# Nanobody design against a Wolfebacteria plasmid stabilization protein

The nanobody covered a surface of the plasmid stabilization protein from Candidatus Wolfebacteria where a strand near the N-terminus ran beside two helices, mixing basic side chains with hydrophobic ones. All structures and binding outcomes here were computed, and none was measured.

Target sequence: MAYRVFIERNAEKKFKKTPKEIKKKIIAAAVELKNNPRPLNVRKIGDSENYYRIRIGDYRIIYEIDEKGKKVNIFRIRHWKEAYLNL

Starting nanobody (VHH): QVQLQESGGGLVQAGGSLRLSCAASGSTFGINYMGWYRQAPGKEREQVAGIYIYGSTTYADSVKGRFTISRDNDTVYLQMNSLKPEDTAVYYCAASRDLLVRTEDDIDYWGQGTQVTVSS

Structure prediction before any mutation:
């Protein structure tokens, strides 16, 4: 029924250094992803991958959906000023 | 993968205190939740307290104000004060990689349990 939401090592390192108010919003978004891994504000990234992006303030949360395993893997958290890489 | 080792259980008189400890070893990176569950004879296992790596805590209503959970990296502690006979149970350490634990289905790893017995 519900998805499980995990965070990859590099994203966790960034999460720990993220401002407290942004951390709260990221956790709230993760709660929503457990019930709906494709919220209305999501954007799919790339042509052939299950990669998705949501915006939280000045940050972008990039994650992958594993439909068979019912899992969401957050693998990148990026400030918009870092965003010359297209993921 | 991950092993959880509990310590600190035992026999105590009502009104007394105990401190439980649980150390996680093995592949512990990414454990976001650690907590305690308990099961009394003839009852379903219930959450007692939990703590996330980001600092949030949860408590069962029956233990609020008496129990305090704390965490130091991969070790979690449960300070149990003002113990009552109804606190008698096997206490299990639990850990999860999930960012939010709502049910036991979200728990990835369990300890073997430690007996707490509170005599009147």
């Amino acid at each position: 029924m519900a998805y499980r939401v995990f965070i990859e090592r590099n994203a966790e390192k960034k999460f720990k250094k993220t401002p407290k108010e942004i951390k709260k919003k990221i956790i709230a978004a993760a709660v929503e992803l457990k019930n709906n891994p494709r919220p209305l504000n999501v954007r799919k990234i790339g042509d052939s991958e299950n990669y998705y992006r949501i915006r939280i303030g000045d940050y972008r949360i990039i994650y992958e959906i594993d439909e068979k395993g019912k899992k969401v893997n957050i693998f990148r958290i990026r400030h918009w000023k870092e965003a010359y890489l297209n993921l | 993968q991950v092993q959880l080792q509990e310590s600190g259980g035992g026999l105590v008189q009502a009104g007394g205190s105990l401190r439980l400890s649980c150390a996680a070893s093995g592949s512990t990176f990414g454990i976001n939740y650690m907590g305690w569950y308990r099961q009394a004879p003839g009852k379903e296992r219930e959450q007692v307290a939990g703590i996330y790596i980001y600092g949030s805590t949860t408590y069962a209503d029956s233990v609020k104000g008496r129990f305090t959970i704390s965490r130091d990296n991969d070790t979690v502690y449960l300070q149990m004060n003002s113990l009552k006979p109804e606190d008698t149970a096997v206490y299990y350490c639990a850990a999860s990689r999930d960012l939010l634990v709502r049910t036991e289905d979200d728990i990835d790893y369990w300890g073997q349990g430690t007996q707490v017995t509170v005599s009147s």

Residues are numbered sequentially along each chain, without an antibody numbering scheme. In the starting model, CDR3 lay against the target's Arg4 to Ile7 and reached its helical Val31 and Lys34. CDR1 sat by the target's Arg9 and Glu12, and CDR2 by its Phe15 and Ile27. Each trial mutated the parent, meaning the best design up to that point.

## Trial 1: Y54L

For the Y54L variant, predicted affinity declined sharply. In the parent, Tyr54 of CDR2 rested against the target's Phe15 and Ile27, contributed by the two helices. With leucine, the model could not place the binder reliably. Leucine is hydrophobic but lacks tyrosine's reach and flat ring, so hydrophobicity alone appeared insufficient here. Tyr54 was kept.

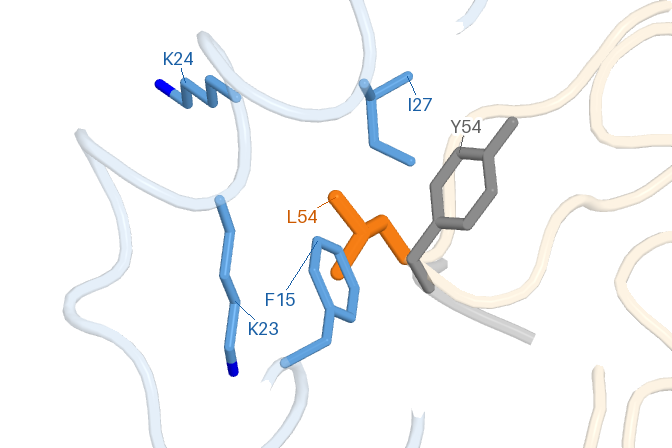
Y54L with the target's Phe15, Lys23, Lys24 and Ile27, showing the old side chain in gray, the new one in orange and target residues in blue. These views use one predicted model apiece and draw its polar contacts as dashes; the text counts only contacts that most of the models share.

## Trial 2: Y54P

Y54P was evaluated next and gave a looser predicted binder than the parent. Again, no dependable arrangement of the complex emerged. Proline restricts the backbone and probably could not span the distance to the target's Phe15 and Ile27. The mutation was dropped.

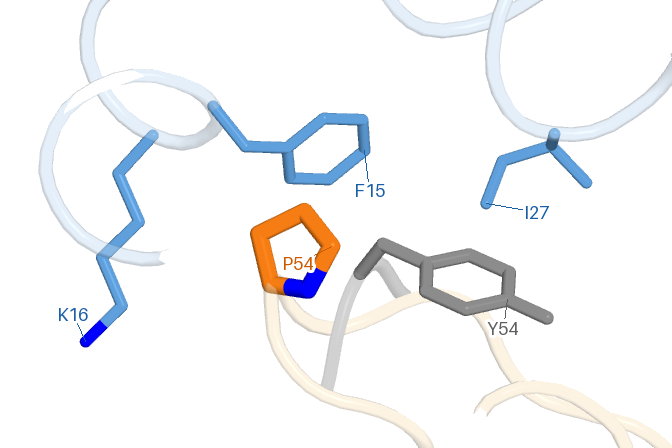
Y54P beside the target's Phe15, Lys16 and Ile27.

## Trial 3: Y54E

Modelled binding of the Y54E variant showed a loss relative to the parent. The glutamate only grazed the target's Ile27 and left Phe15 untouched. The binder's Leu99 picked up contacts with the target's Val5 and Ala30, but these apparently did not make up for the reduced cover of the hydrophobic patch. The parent stayed.

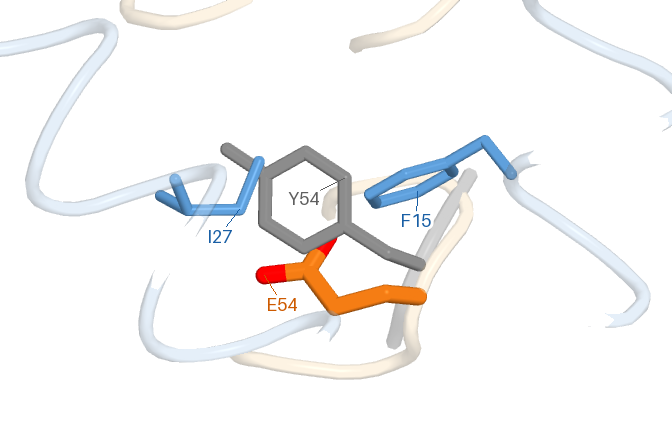
Y54E with the target's Phe15 and Ile27.

## Trial 4: L99I

With L99I, predicted affinity improved. Leu99 of CDR3 had formed a backbone hydrogen bond with the target's Val5 and touched Ile7. Isoleucine kept both and added side-chain contacts with Val5, Ala30 and Val31. Its branch near the backbone suits an extended chain and probably fitted the space between strand and helix better.

Elsewhere, the binder's Ile53 met the target's Lys16, while the backbone of its Leu100 lost a hydrogen bond to the target's Lys34. L99I was carried forward.

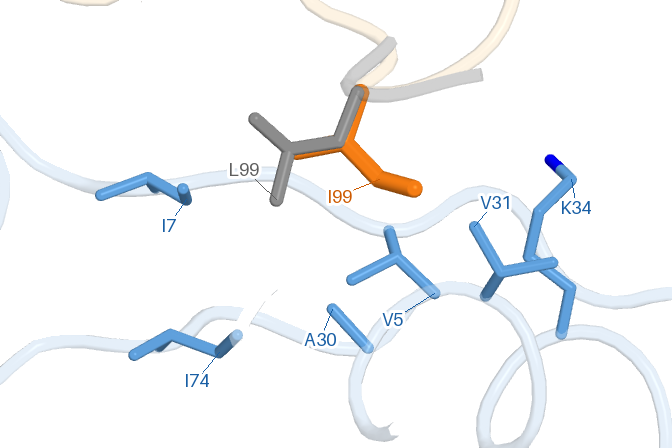
L99I among the target's Val5, Ile7, Ala30, Val31, Lys34 and Ile74.

## Trial 5: D106E

D106E produced a binder predicted to be tighter than the parent. This CDR3 position kept its backbone hydrogen bond to the target's Arg4, and the glutamate added a salt bridge with the target's Lys34. The extra methylene plausibly brought the carboxylate within reach of the lysine. D106E joined the parent.

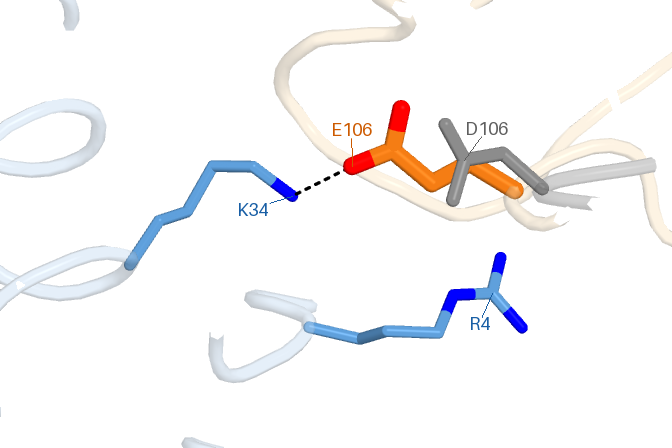
D106E with the target's Arg4 and Lys34.

## Trial 6: G30S

For G30S, the computed result was a gain over the parent. Gly30 of CDR1 had offered only a backbone hydrogen bond to the target's Glu12. Serine nestled against Ile7 and Glu12, hydrogen bonding to the backbone of the first and the side chain of the second. A small hydroxyl-bearing residue seemed well suited to this polar strand edge.

The target's Arg9 traded its packing with the binder's Phe29 for a hydrogen bond to that residue's backbone, and gained a salt bridge with framework Asp74. The bridge from the binder's Glu106 to the target's Lys34 disappeared. G30S was retained.

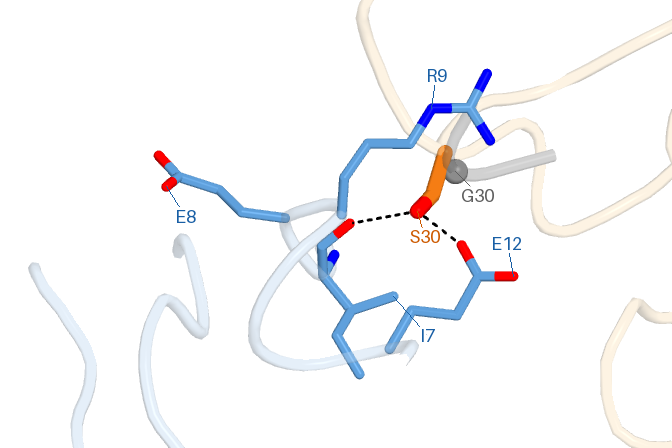
G30S beside the target's Ile7, Glu8, Arg9 and Glu12.

## Trial 7: Y54E

When Y54E was applied to the updated parent, predicted affinity held steady. This time the glutamate lay against both Phe15 and Ile27 of the target, as tyrosine did, and the binder's Ile99 gained contact with the target's Ile7. Read with trial 3, this suggested that covering the patch mattered more than aromaticity itself, and that glutamate's ability to do so depended on the rest of the interface. With no advantage to the change, Tyr54 stayed.

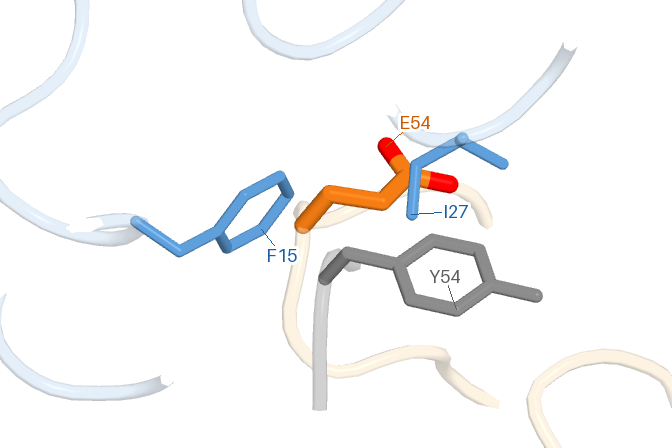
Y54E on the updated parent, with the target's Phe15 and Ile27.

## Trial 8: S30R

The S30R mutant was modelled as a looser binder than the parent. Arginine formed a salt bridge with the target's Glu12, but gave up serine's contacts with Ile7 and pressed against the similarly charged Arg9. Repulsion and the loss of a close fit probably outweighed the new ion pair, even though the binder's Glu106 regained its bridge to the target's Lys34. Ser30 was kept.

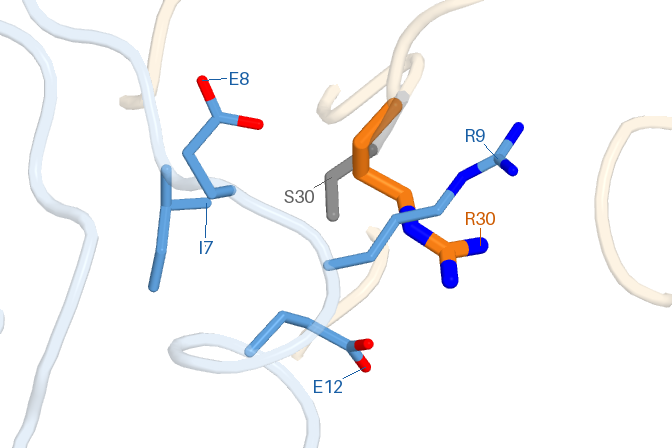
S30R with the target's Ile7, Glu8, Arg9 and Glu12.

## Trial 9: E106D

The reversion E106D came out at parity with the parent in predicted binding. Either residue made only a backbone hydrogen bond to the target's Arg4. The bridge to the target's Lys34 had already gone when Ser30 arrived, which may explain why side-chain length no longer mattered. Glu106 remained.

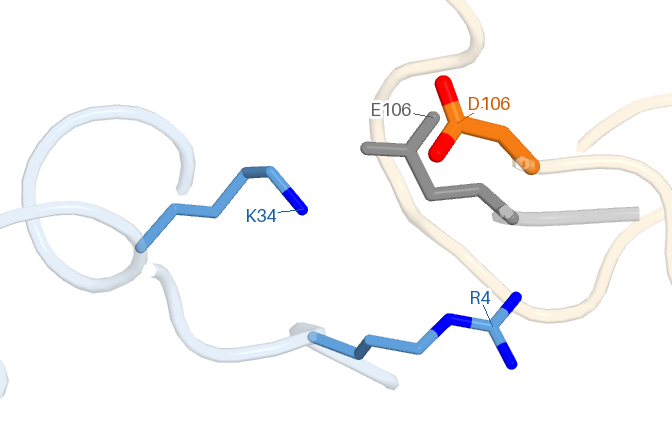
E106D beside the target's Arg4 and Lys34.

## Trial 10: D98Q

For the D98Q variant, predicted affinity fell steeply. Asp98 of CDR3 had lain against the target's Arg4 and formed salt bridges with both Arg4 and Lys34. With neutral, longer glutamine, the binder's position became uncertain. The missing charge between two basic residues was the likeliest cause, although this mutation did not separate charge from length. Asp98 was kept.

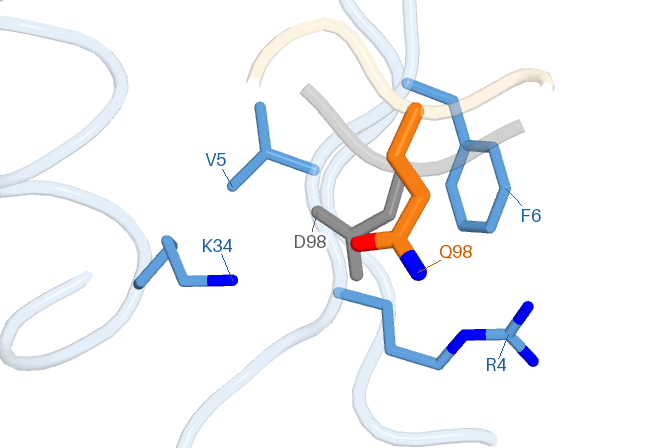
D98Q with the target's Arg4, Val5, Phe6 and Lys34.

## Trial 11: D108E

D108E yielded a tighter predicted binder than the parent. Both acids at this CDR3 position formed a salt bridge with the target's Arg4, so the local contact did not explain the gain.

The differences appeared in CDR1. The backbones of Ser27 and Thr28 gained hydrogen bonds to the target's Arg9, and Phe29 reached the target's Phe6, while the Ser30 side chain lost its bond to the backbone of the target's Ile7. The longer acid may have let the binder settle differently while holding Arg4. D108E was carried forward.

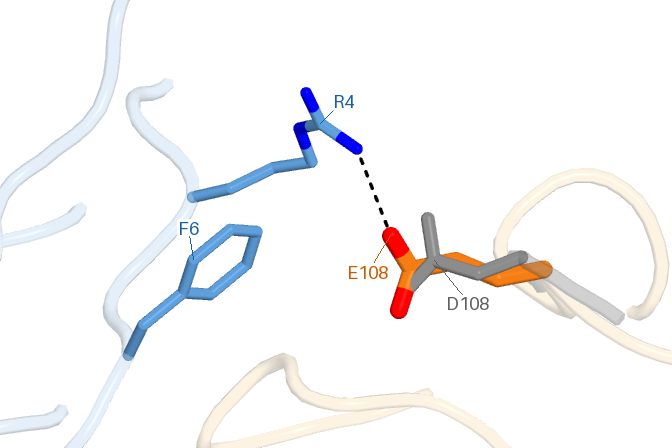
D108E with the target's Arg4 and Phe6.

## Trial 12: T28Y

Computed binding for T28Y was level with the parent. Thr28 of CDR1 had made a backbone hydrogen bond with the target's Arg9. Tyrosine instead leaned on the target's loop residue Glu8 and hydrogen bonded to it. One interaction apparently replaced another of similar value, and Thr28 stayed.

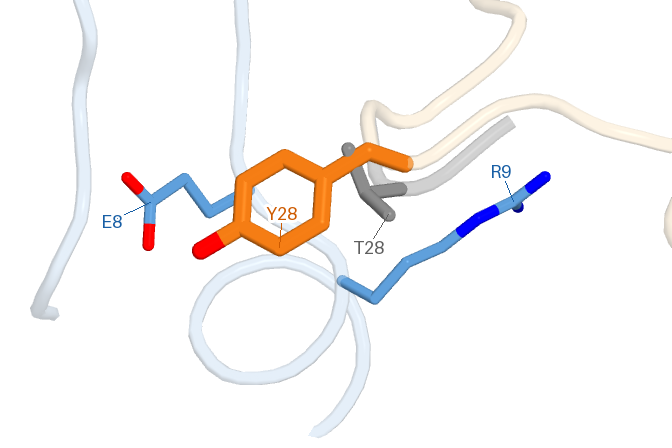
T28Y beside the target's Glu8 and Arg9.

## Trial 13: E108Y

With E108Y, expected affinity dropped markedly. Tyrosine hydrogen bonded to the target's Arg4 and lay against Arg4 and Phe6, but could not form the salt bridge. In CDR1, Thr28 lost its backbone bond with the target's Arg9, and Phe29 lost contact with the target's Ile7. Since both aspartate and glutamate had paired with Arg4, the position seemed to need negative charge more than added bulk. The mutation was discarded.

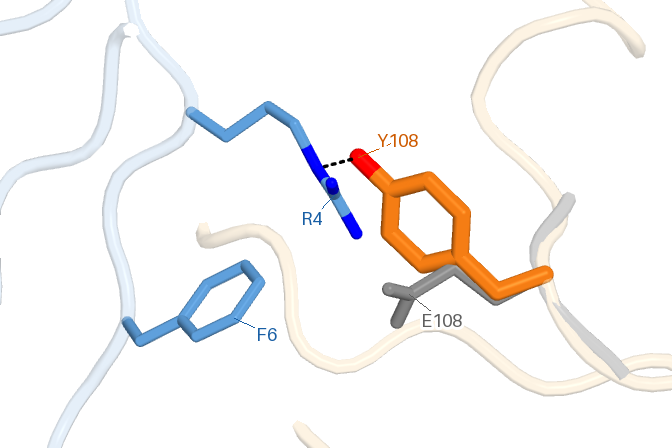
E108Y with the target's Arg4 and Phe6.

## Trial 14: Y54N

Y54N gave a binder predicted to be looser than the parent. The short, polar asparagine made no consistent contact with the target, giving up Phe15 and Ile27. The binder's Ile53 gained contact with the target's Glu12, and its Glu108 with Phe6. However, Phe29 lost its hydrogen bond to the target's Arg9, and Ser30 lost its packing against Ile7 and its bond to Glu12. Coverage by position 54 may therefore have helped to seat CDR1. Tyr54 was retained.

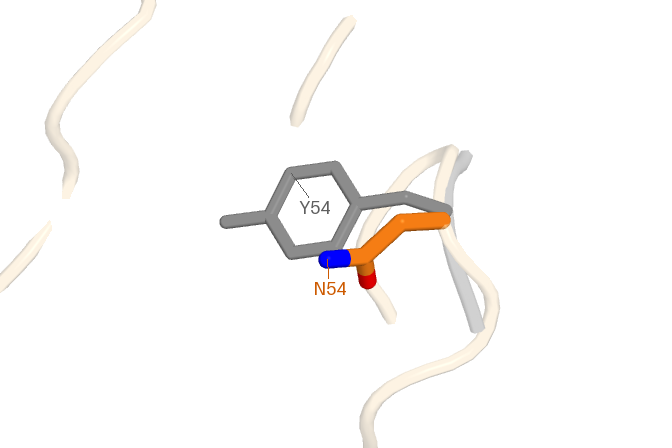
Y54N with the old binder laid onto the new pose, where no target residue is close enough to be drawn.

## Trial 15: S30D

For S30D, the modelled result was a large loss relative to the parent. Ser30 had fitted against the target's Ile7 and Glu12 and hydrogen bonded with both. With aspartate, no trustworthy binding geometry was found. A carboxylate would probably repel Glu12, and could not donate a hydrogen bond as the hydroxyl did. Ser30 stayed.

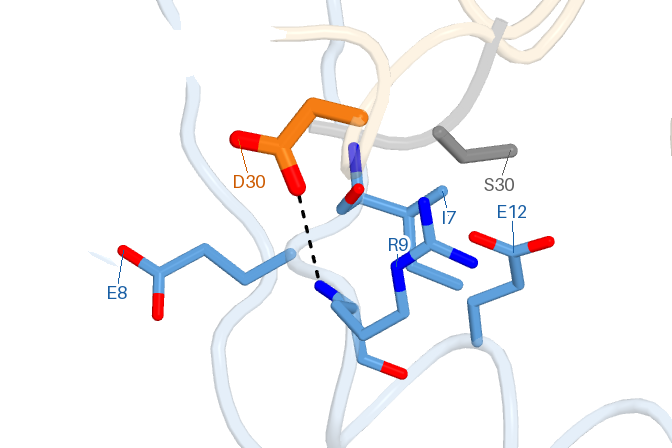
S30D beside the target's Ile7, Glu8, Arg9 and Glu12.

## Trial 16: R97K

For the R97K variant, predicted affinity was essentially unchanged. Arg97 of CDR3 had rested on the target's Phe6 while sitting close to the like charge of Arg4. Lysine kept the Phe6 contact without that close approach. Either long side chain seemed able to cover the ring, and easing the repulsion brought no evident benefit. Arg97 remained.

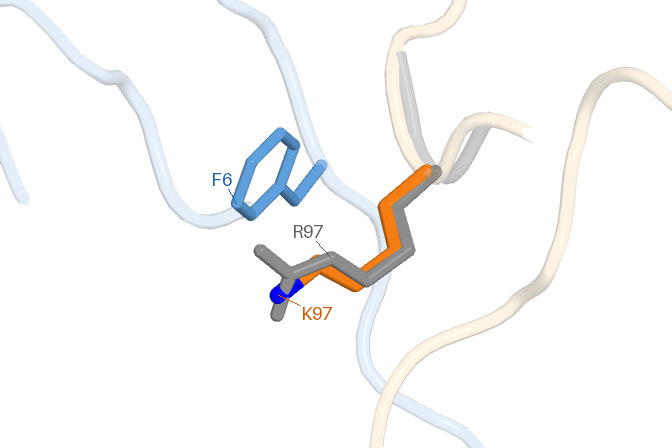
R97K with the target's Phe6.

## The resulting design

The best design overall was G30S/L99I/D106E/D108E. It was predicted to bind far better than the starting nanobody, with a confidently modelled interface.

Final sequence: QVQLQESGGGLVQAGGSLRLSCAASGSTFSINYMGWYRQAPGKEREQVAGIYIYGSTTYADSVKGRFTISRDNDTVYLQMNSLKPEDTAVYYCAASRDILVRTEDEIEYWGQGTQVTVSS

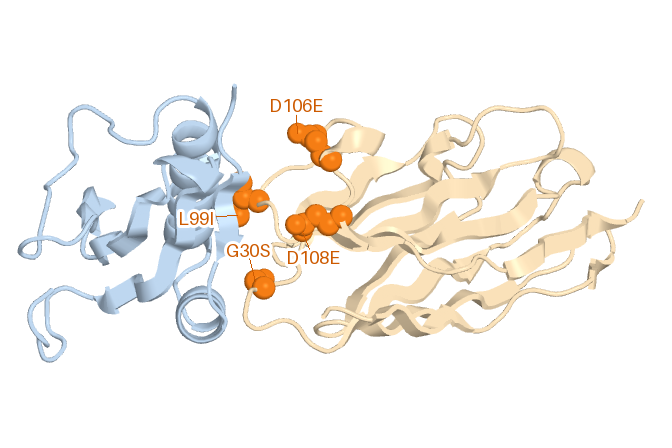
The whole final complex, with the target in pale blue, the binder in pale orange and the side chains that differ from the start as orange spheres.

## What the predictions favor for this target

The predictions favored a binder that followed the target's strand edge with backbone hydrogen bonds, from position 99 to Val5 and from CDR1 to Ile7 and Arg9. Isoleucine was preferred to leucine at binder position 99, filling the hydrophobic space around the target's Val5, Ile7, Ala30 and Val31.

The target's Arg4 and Lys34 called for acids. In the final model, the binder's Asp98 paired with Lys34 and its Glu108 with Arg4, and the neutral replacement tried at each was among the costliest mutations. Glutamate at binder position 106 helped at first but was later interchangeable with aspartate.

Binder position 30, between the target's Ile7 and Glu12, favored small, neutral serine over glycine or either charge tried. Position 54 needed to cover the target's Phe15 and Ile27, which tyrosine did consistently and glutamate did only in a later parent. Positions 28 and 97 each tolerated the one substitution tested.

The predictions argued against leucine, proline or asparagine at binder position 54, against arginine or aspartate at 30, and against removing the negative charge at 98 or 108.